# Mutational analysis of a minibinder against a *Massilia* 3'-5' exoribonuclease

The target was a 3'-5' exoribonuclease from *Massilia*, possibly a single domain of it.

Target sequence: MNLVFLDTEFTNFNNPELISIGLASSDSANFYAEVDYVASSCSEFVHKVVVPLLSCNSQISTEHLRDKILRWFDSIRGTSPIVICYDSDYDRILFLRLFDNNLPNFLILRSIGYRHINGVKRADFYLSNNLDEHHALNDAMALRYAFRGWTRTVR

Starting minibinder: MTDAELIREARRLMRSHDSQERGTVLWVIQEGRRDAGGGPLSPEQEREAARKLRAGFPSSPELARIGIRLAELAWRAESEAAFRQIIRALRQ

The predicted pose of the binder on its target:
Amino acid sequence: MNLVFLDTEFTNFNNPELISIGLASSDSANFYAEVDYVASSCSEFVHKVVVPLLSCNSQISTEHLRDKILRWFDSIRGTSPIVICYDSDYDRILFLRLFDNNLPNFLILRSIGYRHINGVKRADFYLSNNLDEHHALNDAMALRYAFRGWTRTVR
Amino acid sequence: MTDAELIREARRLMRSHDSQERGTVLWVIQEGRRDAGGGPLSPEQEREAARKLRAGFPSSPELARIGIRLAELAWRAESEAAFRQIIRALRQ
């Protein structure tokens, strides 16, 4: 069973549109992409904090992003299903929207809550690796690092 | 509600929200402190910073309200070290 930790960055809270997506598998495979977004729809926080962290190498359409993600999933899963772990409804909604709310059968969306995430480890991830918060891949990797599992209870 | 209780409740609430939401609250609080030169905010500065928090979360009144309560606590911190300690506690 492949766990994939999902994080997205998006324009604003009222009418969120995807800016970037990070996927981090339990096998340490990573995926990162940026899409074309409307800069004028970004909140002040997004302009000041999120946008400066974007690579700006290549921004793609959501159709091309969907295809790239599907190829990446195929590269890591073989015939096994993937559990997409998310901690925010924004991540879930934006991910579903990418597939026109019609997920392939091998994808299972499952929420993770604050009790499934070690907050100290998550904070330490950024410091230990000299990485910035609010970058979709960094945030996905931090979730992967800090995840306790759904049945474990630790401080 | 005591300061310790407020921080505990805010951390719980913020951990159940998206990282952009958490980041936005903390960013507005830090921006207000920075704009005041690292000292206590004047009444006018508090009003402006509170206005920014409310405007940032039109669809989440709960997060905006707790953010304002946190901001008042953080903006009263006696030193930059105390202020950074509050911010650090909220990120965990």
């Amino acid at each position: 069973m492949n766990l994939v930790f999902l994080d997205t960055e998006f324009t604003n809270f009222n009418n969120p549109e995807l800016i970037s997506i990070g996927l981090a598998s339990s096998d340490s495979a990573n995926f990162y992409a940026e899409v074309d977004y409307v800069a004028s729809s970004c909140s002040e926080f997004v302009h000041k904090v999120v946008v400066p962290l974007l690579s700006c190498n290549s921004q793609i359409s959501t159709e091309h992003l969907r295809d790239k993600i599907l190829r990446w999933f195929d590269s890591i899963r073989g015939t096994s299903p993937i559990v997409i772990c998310y901690d925010s409804d924004y991540d879930r909604i934006l991910f579903l929207r990418l597939f026109d709310n019609n997920l392939p059968n091998f994808l299972i969306l499952r929420s993770i809550g604050y009790r499934h995430i070690n907050g100290v480890k998550r904070a330490d991830f950024y410091l230990s690796n000299n990485l910035d918060e609010h970058h979709a891949l960094n945030d996905a990797m931090a979730l992967r690092y800090a995840f306790r599992g759904w049945t474990r209870t630790v401080r | 509600m005591t300061d310790a209780e407020l921080i505990r409740e805010a951390r719980r609430l913020m951990r159940s929200h998206d990282s952009q939401e958490r980041g936005t609250v903390l960013w507005v609080i830090q921006e207000g402190r920075r704009d005041a030169g690292g000292g206590p905010l004047s009444p006018e500065q508090e009003r402006e910073a509170a206005r920014k928090l409310r405007a940032g979360f039109p669809s989440s009144p709960e997060l905006a309200r707790i953010g304002i309560r946190l901001a008042e606590l953080a903006w009263r911190a006696e030193s930059e070290a105390a202020f950074r300690q509050i911010i650090r506690a909220l990120r965990q």

All structures and binding outcomes described here are computational predictions, and none was measured experimentally.

## The binder's loops and their neighbouring helices

The first variant combined L13Y, G56L and L73I. Binder Gly56, in helix 3, grazed target Phe13, while Leu13 (helix 1) and Leu73 (helix 4) made no stable target contact. In silico, the variant matched the starting design, which remained the reference (the best design so far). The replacements engaged the target no further, although binder Lys52 gained a salt bridge to target Glu44.

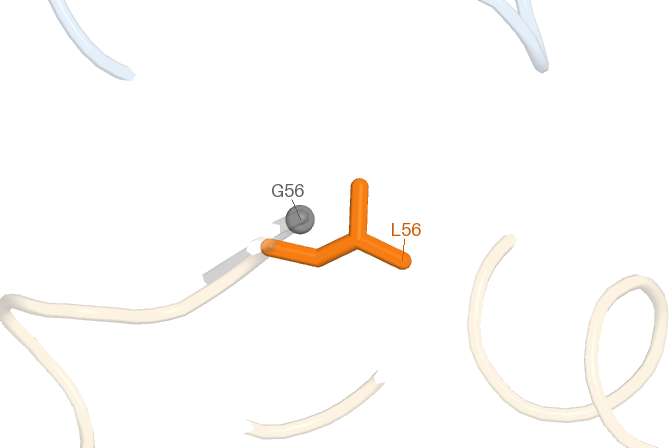
G56L is shown with no target residue near enough to draw; in close-ups, old side chains are gray, new ones orange and target residues blue. Here and below, any dashes link polar atoms that lie close in one sampled model; only those that persist from model to model count as bonds in the text.

D18S altered the loop before helix 2, where the aspartate packed against target Phe10, Ser88 and Tyr90, hydrogen-bonded to Ser88 and lay near Asp91. This variant outperformed the reference in silico and replaced it. Serine touched the site only lightly, but binder Ser19 gained hydrogen bonds to target His134 and Asp139, and binder Arg22 formed a salt bridge with target Asp87. Removing a negative charge beside Asp91 probably relieved repulsion and let the neighbouring residues settle.

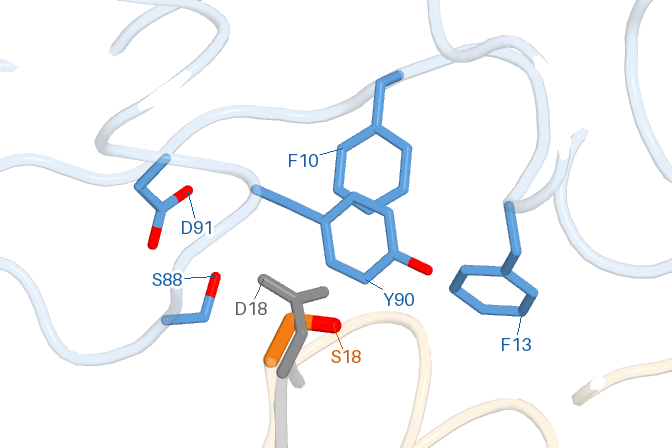
D18S is shown with target Phe10, Phe13, Ser88, Tyr90 and Asp91.

S59N replaced a loop serine that hydrogen-bonded to target Tyr90. Predicted performance was unchanged, and the mutation was set aside. Asparagine kept that bond and added one to the backbone of target Phe13, perhaps gaining little because exposed polar groups already bond to water.

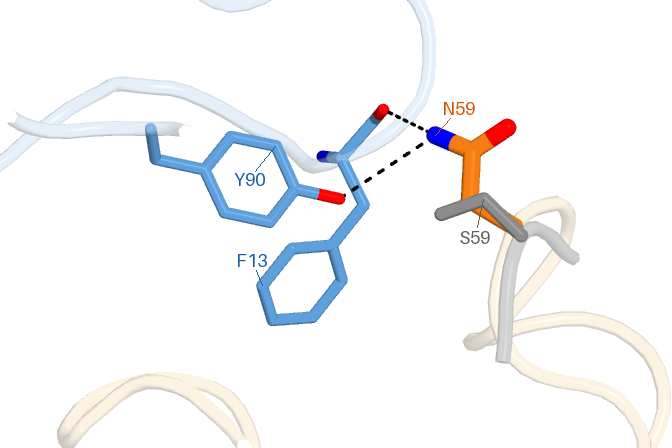
S59N is shown with target Phe13 and Tyr90.

G56L was next joined by F57L and Q92R. Binder Phe57, in a loop, packed against target Phe13, and the terminal Gln92 brushed target Gly119, Val120 and Ala123. The variant drew level with the reference in silico and was not retained. Leu56 grazed target Phe13 and Glu44, Leu57 still packed on Phe13, and Arg92 brushed only Gly119. An aromatic ring thus appeared dispensable at position 57.

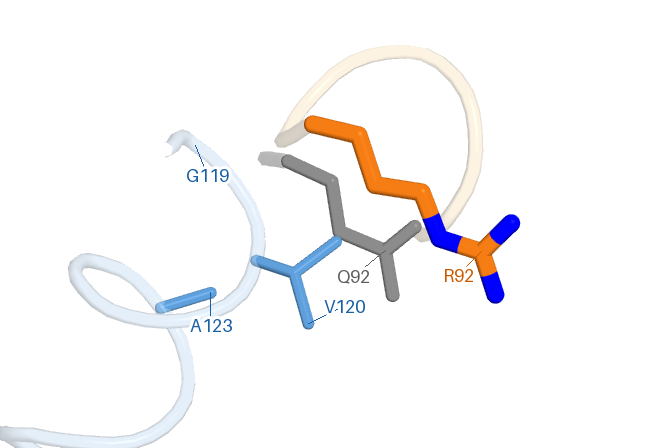
Q92R is shown with target Gly119, Val120 and Ala123.

## Helix 2 and the surface around target Phe13

E21R and R22N, both in helix 2, were combined with Q92E at the terminus. Binder Glu21 packed against target Phe13 and Tyr90, while Arg22 paired with target Asp87 and lay near Arg122. The variant underperformed severely in silico and was discarded. No reliable binding pose emerged. Losing the Asp87 salt bridge may have contributed, but the mutations could not be separated.

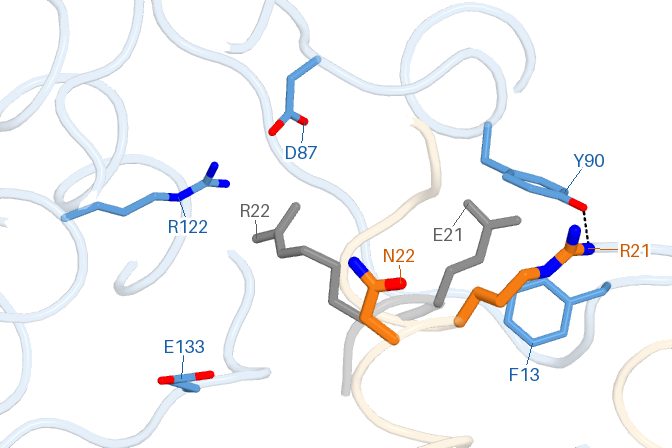
E21R and R22N are shown with target Phe13, Asp87, Tyr90, Arg122 and Glu133.

T24I changed a helix 2 threonine resting on target Phe13. It performed about as well as the reference in silico, so threonine stayed. Isoleucine packed against both Phe13 and Phe45 of the target, as suits a hydrophobic side chain. Packing was lost elsewhere, including that of binder Glu21 on target Tyr90, which may have cancelled the benefit.

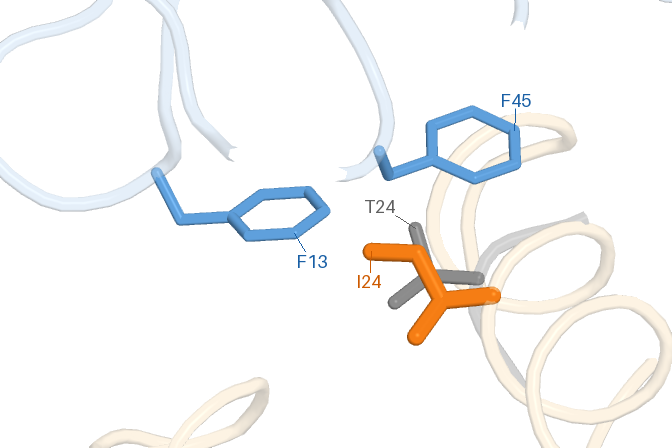
T24I is shown with target Phe13 and Phe45.

The next variant carried E21Q, F57L and S59N, at binder positions that contacted target Phe13, Tyr90 or both. It outperformed the reference in silico, and all three mutations were carried forward. Gln21 packed on Phe13, Leu57 merely grazed it, and Asn59 hydrogen-bonded to the Phe13 backbone and to target Asn14. Binder Ser19 lost its bond to target Asp139. Neutralising position 21 may have suited the aromatic surface, but because E21Q was never tested alone, the gain belonged to the combination.

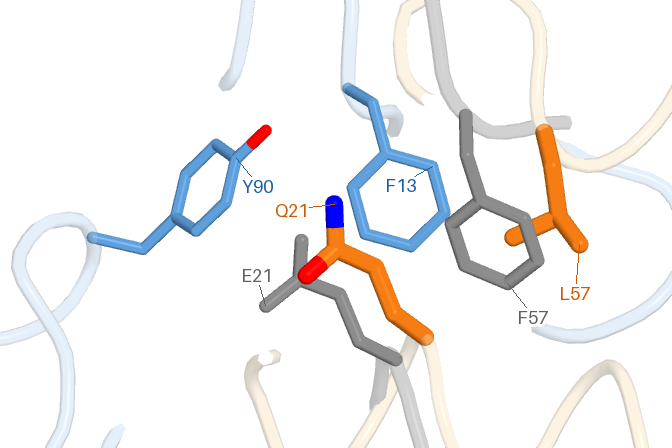
E21Q and F57L are shown with target Phe13 and Tyr90.

G56L was then tested alone, at the glycine that skimmed target Phe13. The variant underperformed in silico, and glycine was kept. Leucine made only glancing contact with target Phe13 and Glu44, while binder Thr24 lost packing against target Phe45. The extra bulk may have shifted the interface, though the earlier neutral combinations suggested that its cost depended on context.

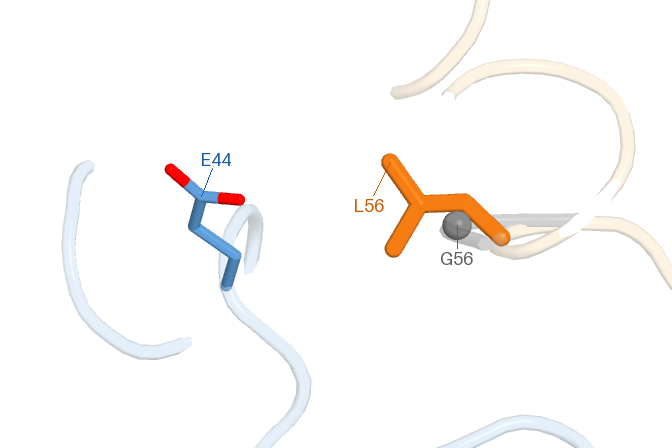
G56L is shown with target Glu44.

## The binder's arginines and the centre of the interface

R15N, R22L and R91Y replaced three binder arginines. Arg15 (helix 1) packed on target Tyr114, Arg22 lay near target Arg122, and Arg91 (helix 5) formed a salt bridge with target Glu133. In silico, this variant underperformed by a wide margin and was dropped. Asn15 still packed on Tyr114, but Leu22 and Tyr91 made no lasting contacts, and packing on target Tyr90 and Phe45 diminished. These losses apparently outweighed any relief of repulsion near Arg122.

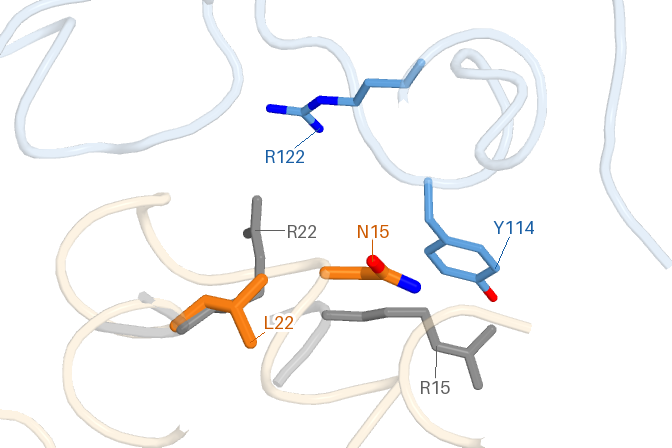
R15N and R22L are shown with target Tyr114 and Arg122.

R22E reversed the charge beside target Arg122. It was accompanied by K52M in helix 3 and L57Q, whose original residues grazed target Glu44 and Phe13, respectively. The variant greatly underperformed in silico, leaving the reference in place. It had no dependable pose, so the seemingly complementary charge could not be assessed. The nearby acidic residues of the target, such as Asp87, may have disfavored glutamate.

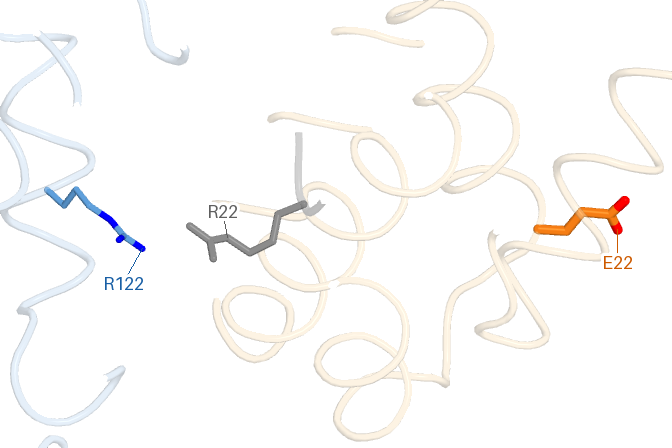
R22E, overlaid on the reference pose, is shown with target Arg122.

R15G, S19H and Q20V altered helix 1 and the start of helix 2. Binder Arg15 rested on target Tyr114 and Ser19 hydrogen-bonded to target His134. Gln20 bonded to the backbone of target Phe10 while packing against Phe10, Phe13 and Phe45. Marked underperformance in silico ruled this variant out, and its binding mode was unresolved. Valine cannot reproduce the glutamine's side-chain hydrogen bond, histidine may have crowded its site, and glycine tends to destabilise helices; any of these could have mattered.

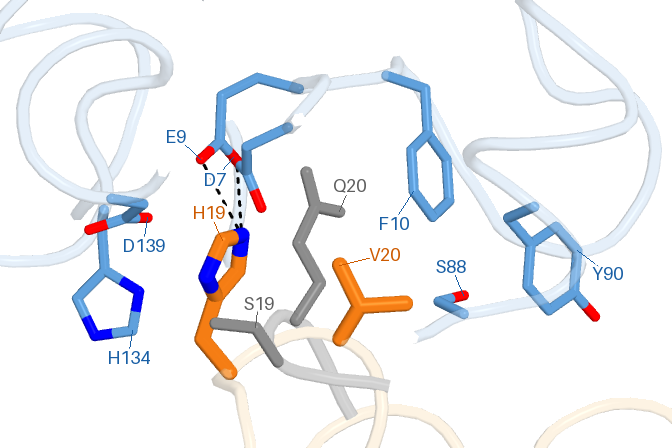
Q20V and S19H are shown with target residues including Glu9, Phe10, His134 and Asp139.

Q21F, R22H and R91K changed the binder residues facing target Phe13, Arg122 and Glu133, respectively. The variant underperformed heavily in silico and was not adopted. Phe21 still packed on Phe13, but neither His22 nor Lys91 held a target contact, and bonding around binder Asn59 rearranged. Retaining a positive charge at position 91 was not enough to preserve the salt bridge here, possibly because lysine is shorter.

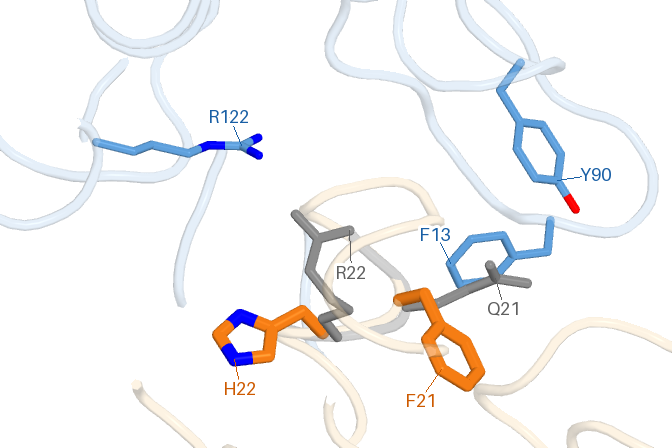
Q21F and R22H are shown with target Phe13, Tyr90 and Arg122.

## The terminus and the periphery

Q92D replaced the terminal glutamine, which by then packed against target Val120. The variant was comparable to the reference in silico, and glutamine was retained. Aspartate made no persistent contact, suggesting that this packing contributed little.

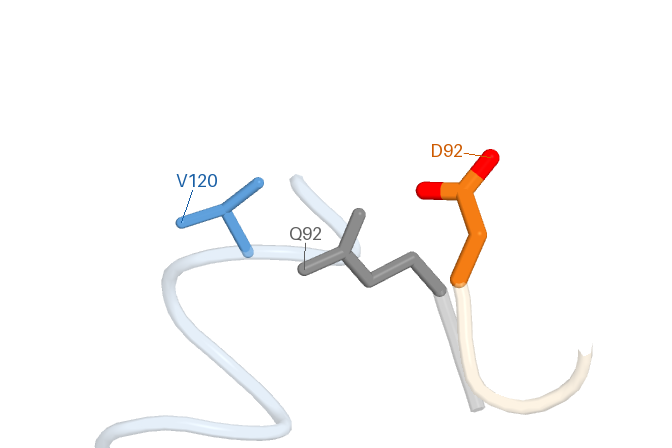
Q92D is shown with target Val120.

L13Y, Q30E and I66V changed helices 1, 2 and 4, at positions without stable target contacts. Together they outperformed the reference in silico, and this variant became the new reference. The new residues also stayed clear of the target, so the contacts did not explain the gain. An effect on the binder's own fold was possible, but no mutation could be credited individually.

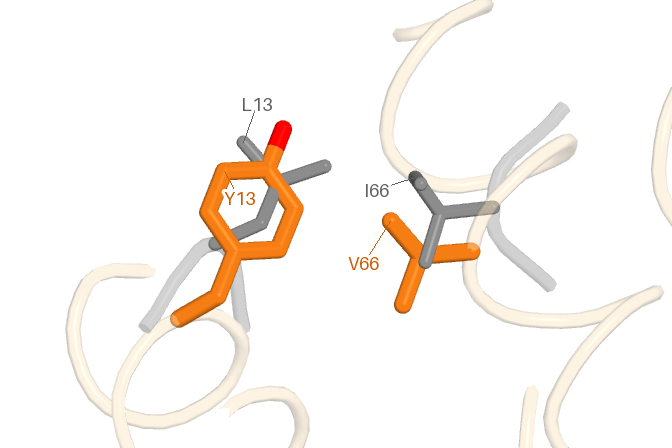
L13Y and I66V are shown, with no target residue near enough to draw.

L57V shortened the loop leucine that grazed target Phe13. In silico the variant underperformed, and leucine was kept. Valine also grazed Phe13, but binder Ser18 and Gln92 lost their packing on target Tyr90 and Val120, and binder Glu31 approached the like-charged target Glu44. The β-branched side chain may have reshaped the loop and nudged the whole binder.

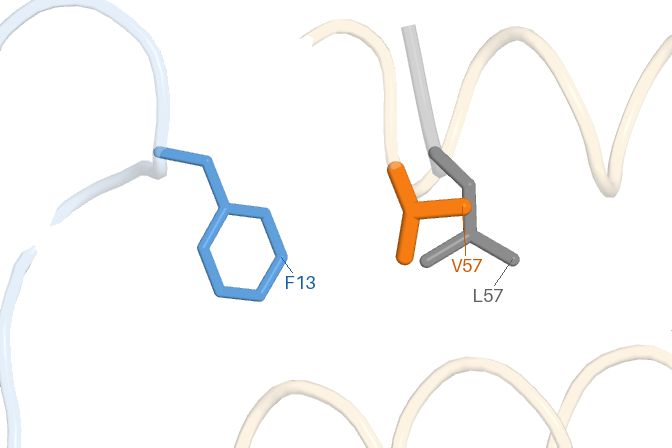
L57V is shown with target Phe13.

L6Y and I87M, at non-contacting positions in helices 1 and 5, were combined with G56L beside target Phe13. No clear difference emerged in silico, and the reference stood. Tyr6 and Met87 made no stable target contacts, while Leu56 brushed target Phe13 and Glu44. Binder Lys52 gained a salt bridge to Glu44 as Arg91 lost its own to target Glu133, possibly an even exchange.

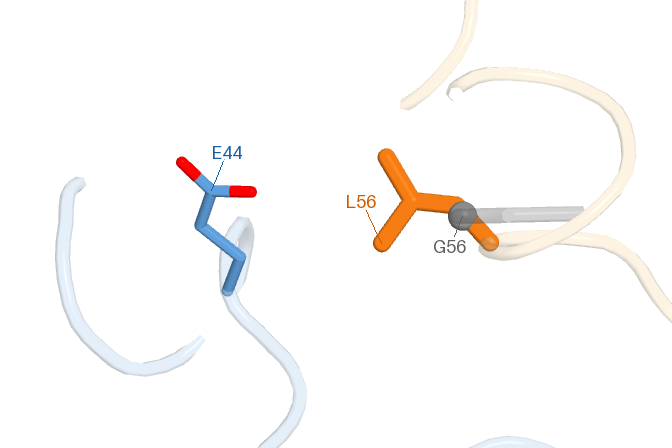
G56L is shown with target Glu44.

## The contact face of helix 2

Q20Y, W27K and Q92T were introduced together. Binder Gln20 sat against target Phe10, Phe13 and Phe45, Trp27 packed against target Glu44, Phe45, Lys48 and Val49, and Gln92 touched target Val120. The variant fell far short of the reference in silico and was rejected. No credible pose was obtained. Tyrosine may have been too bulky for the glutamine's site, and lysine probably could not replace the broad indole surface.

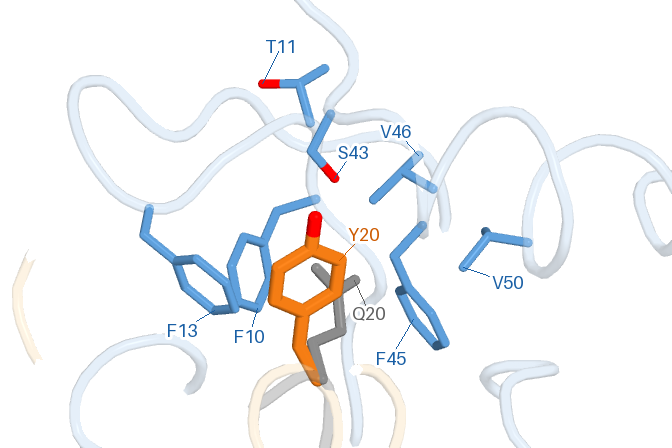
Q20Y, overlaid on the reference pose, is shown with target residues including Phe10, Phe13, Phe45 and Val46.

Q21N, R22Y and E31N all lay in helix 2. Binder Gln21 packed on target Phe13, Arg22 neighboured target Arg122, and Glu31 had no stable target contact. This variant substantially underperformed in silico and was not kept. It too lacked a well-defined pose. Asparagine's low helix propensity and the loss of Arg22 were both plausible causes.

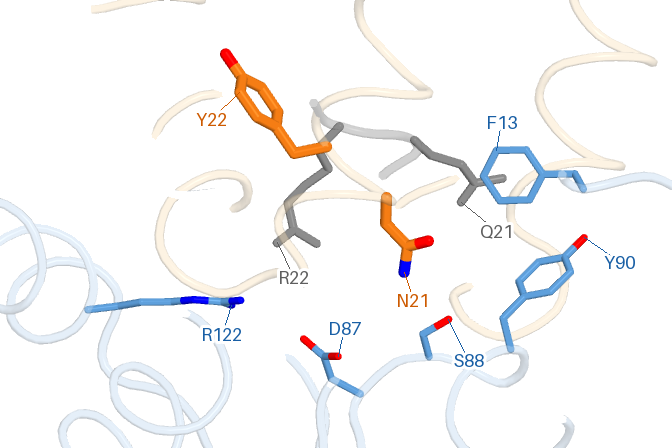
Q21N and R22Y are shown with target Phe13, Asp87, Ser88, Tyr90 and Arg122.

## The resulting design and the target's preferences

The best design carried L13Y, D18S, E21Q, Q30E, F57L, S59N and I66V. It far outperformed the starting design in silico, with a confidently predicted interface.

Final sequence: MTDAELIREARRYMRSHSSQQRGTVLWVIEEGRRDAGGGPLSPEQEREAARKLRAGLPNSPELARVGIRLAELAWRAESEAAFRQIIRALRQ

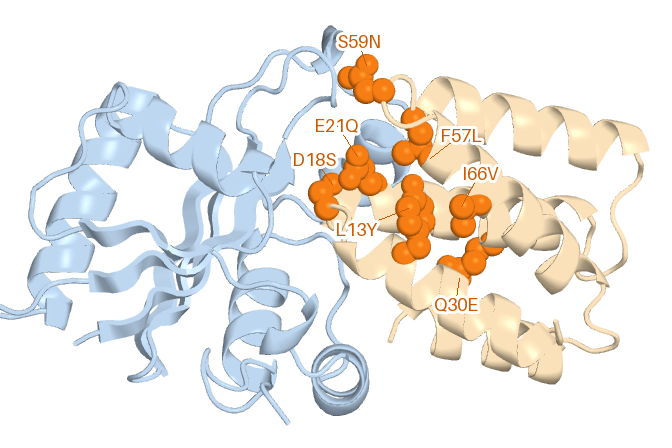
The final complex is shown with the target in pale blue, the binder in pale orange and the mutated side chains as orange spheres.

The predictions favored a binder whose helix 2 covered target Phe10, Phe13 and Phe45. Binder Gln20 supplied packing and a hydrogen bond to the target backbone, Gln21 rested on Phe13, and Trp27 laid a large aromatic ring against the target helix bearing Phe45 and Val49. Small polar residues suited binder positions 18 and 19, near target Tyr90 and His134. At the edges, the favored design placed binder Asn59 against target Asn14, Arg15 against Tyr114 and Arg91 against Glu133, although that salt bridge was not always required.

The predictions argued against an acid at binder position 18, near target Asp91, and against valine in place of Leu57. Leucine at position 56 brought no evident benefit, whereas positions 24 and 92 tolerated some change. Every variant replacing binder Gln20, Arg22 or Trp27 fared far worse, even though Arg22 lay beside a like charge. These residues were only ever mutated alongside others, so the predictions favored keeping them without establishing that each was essential.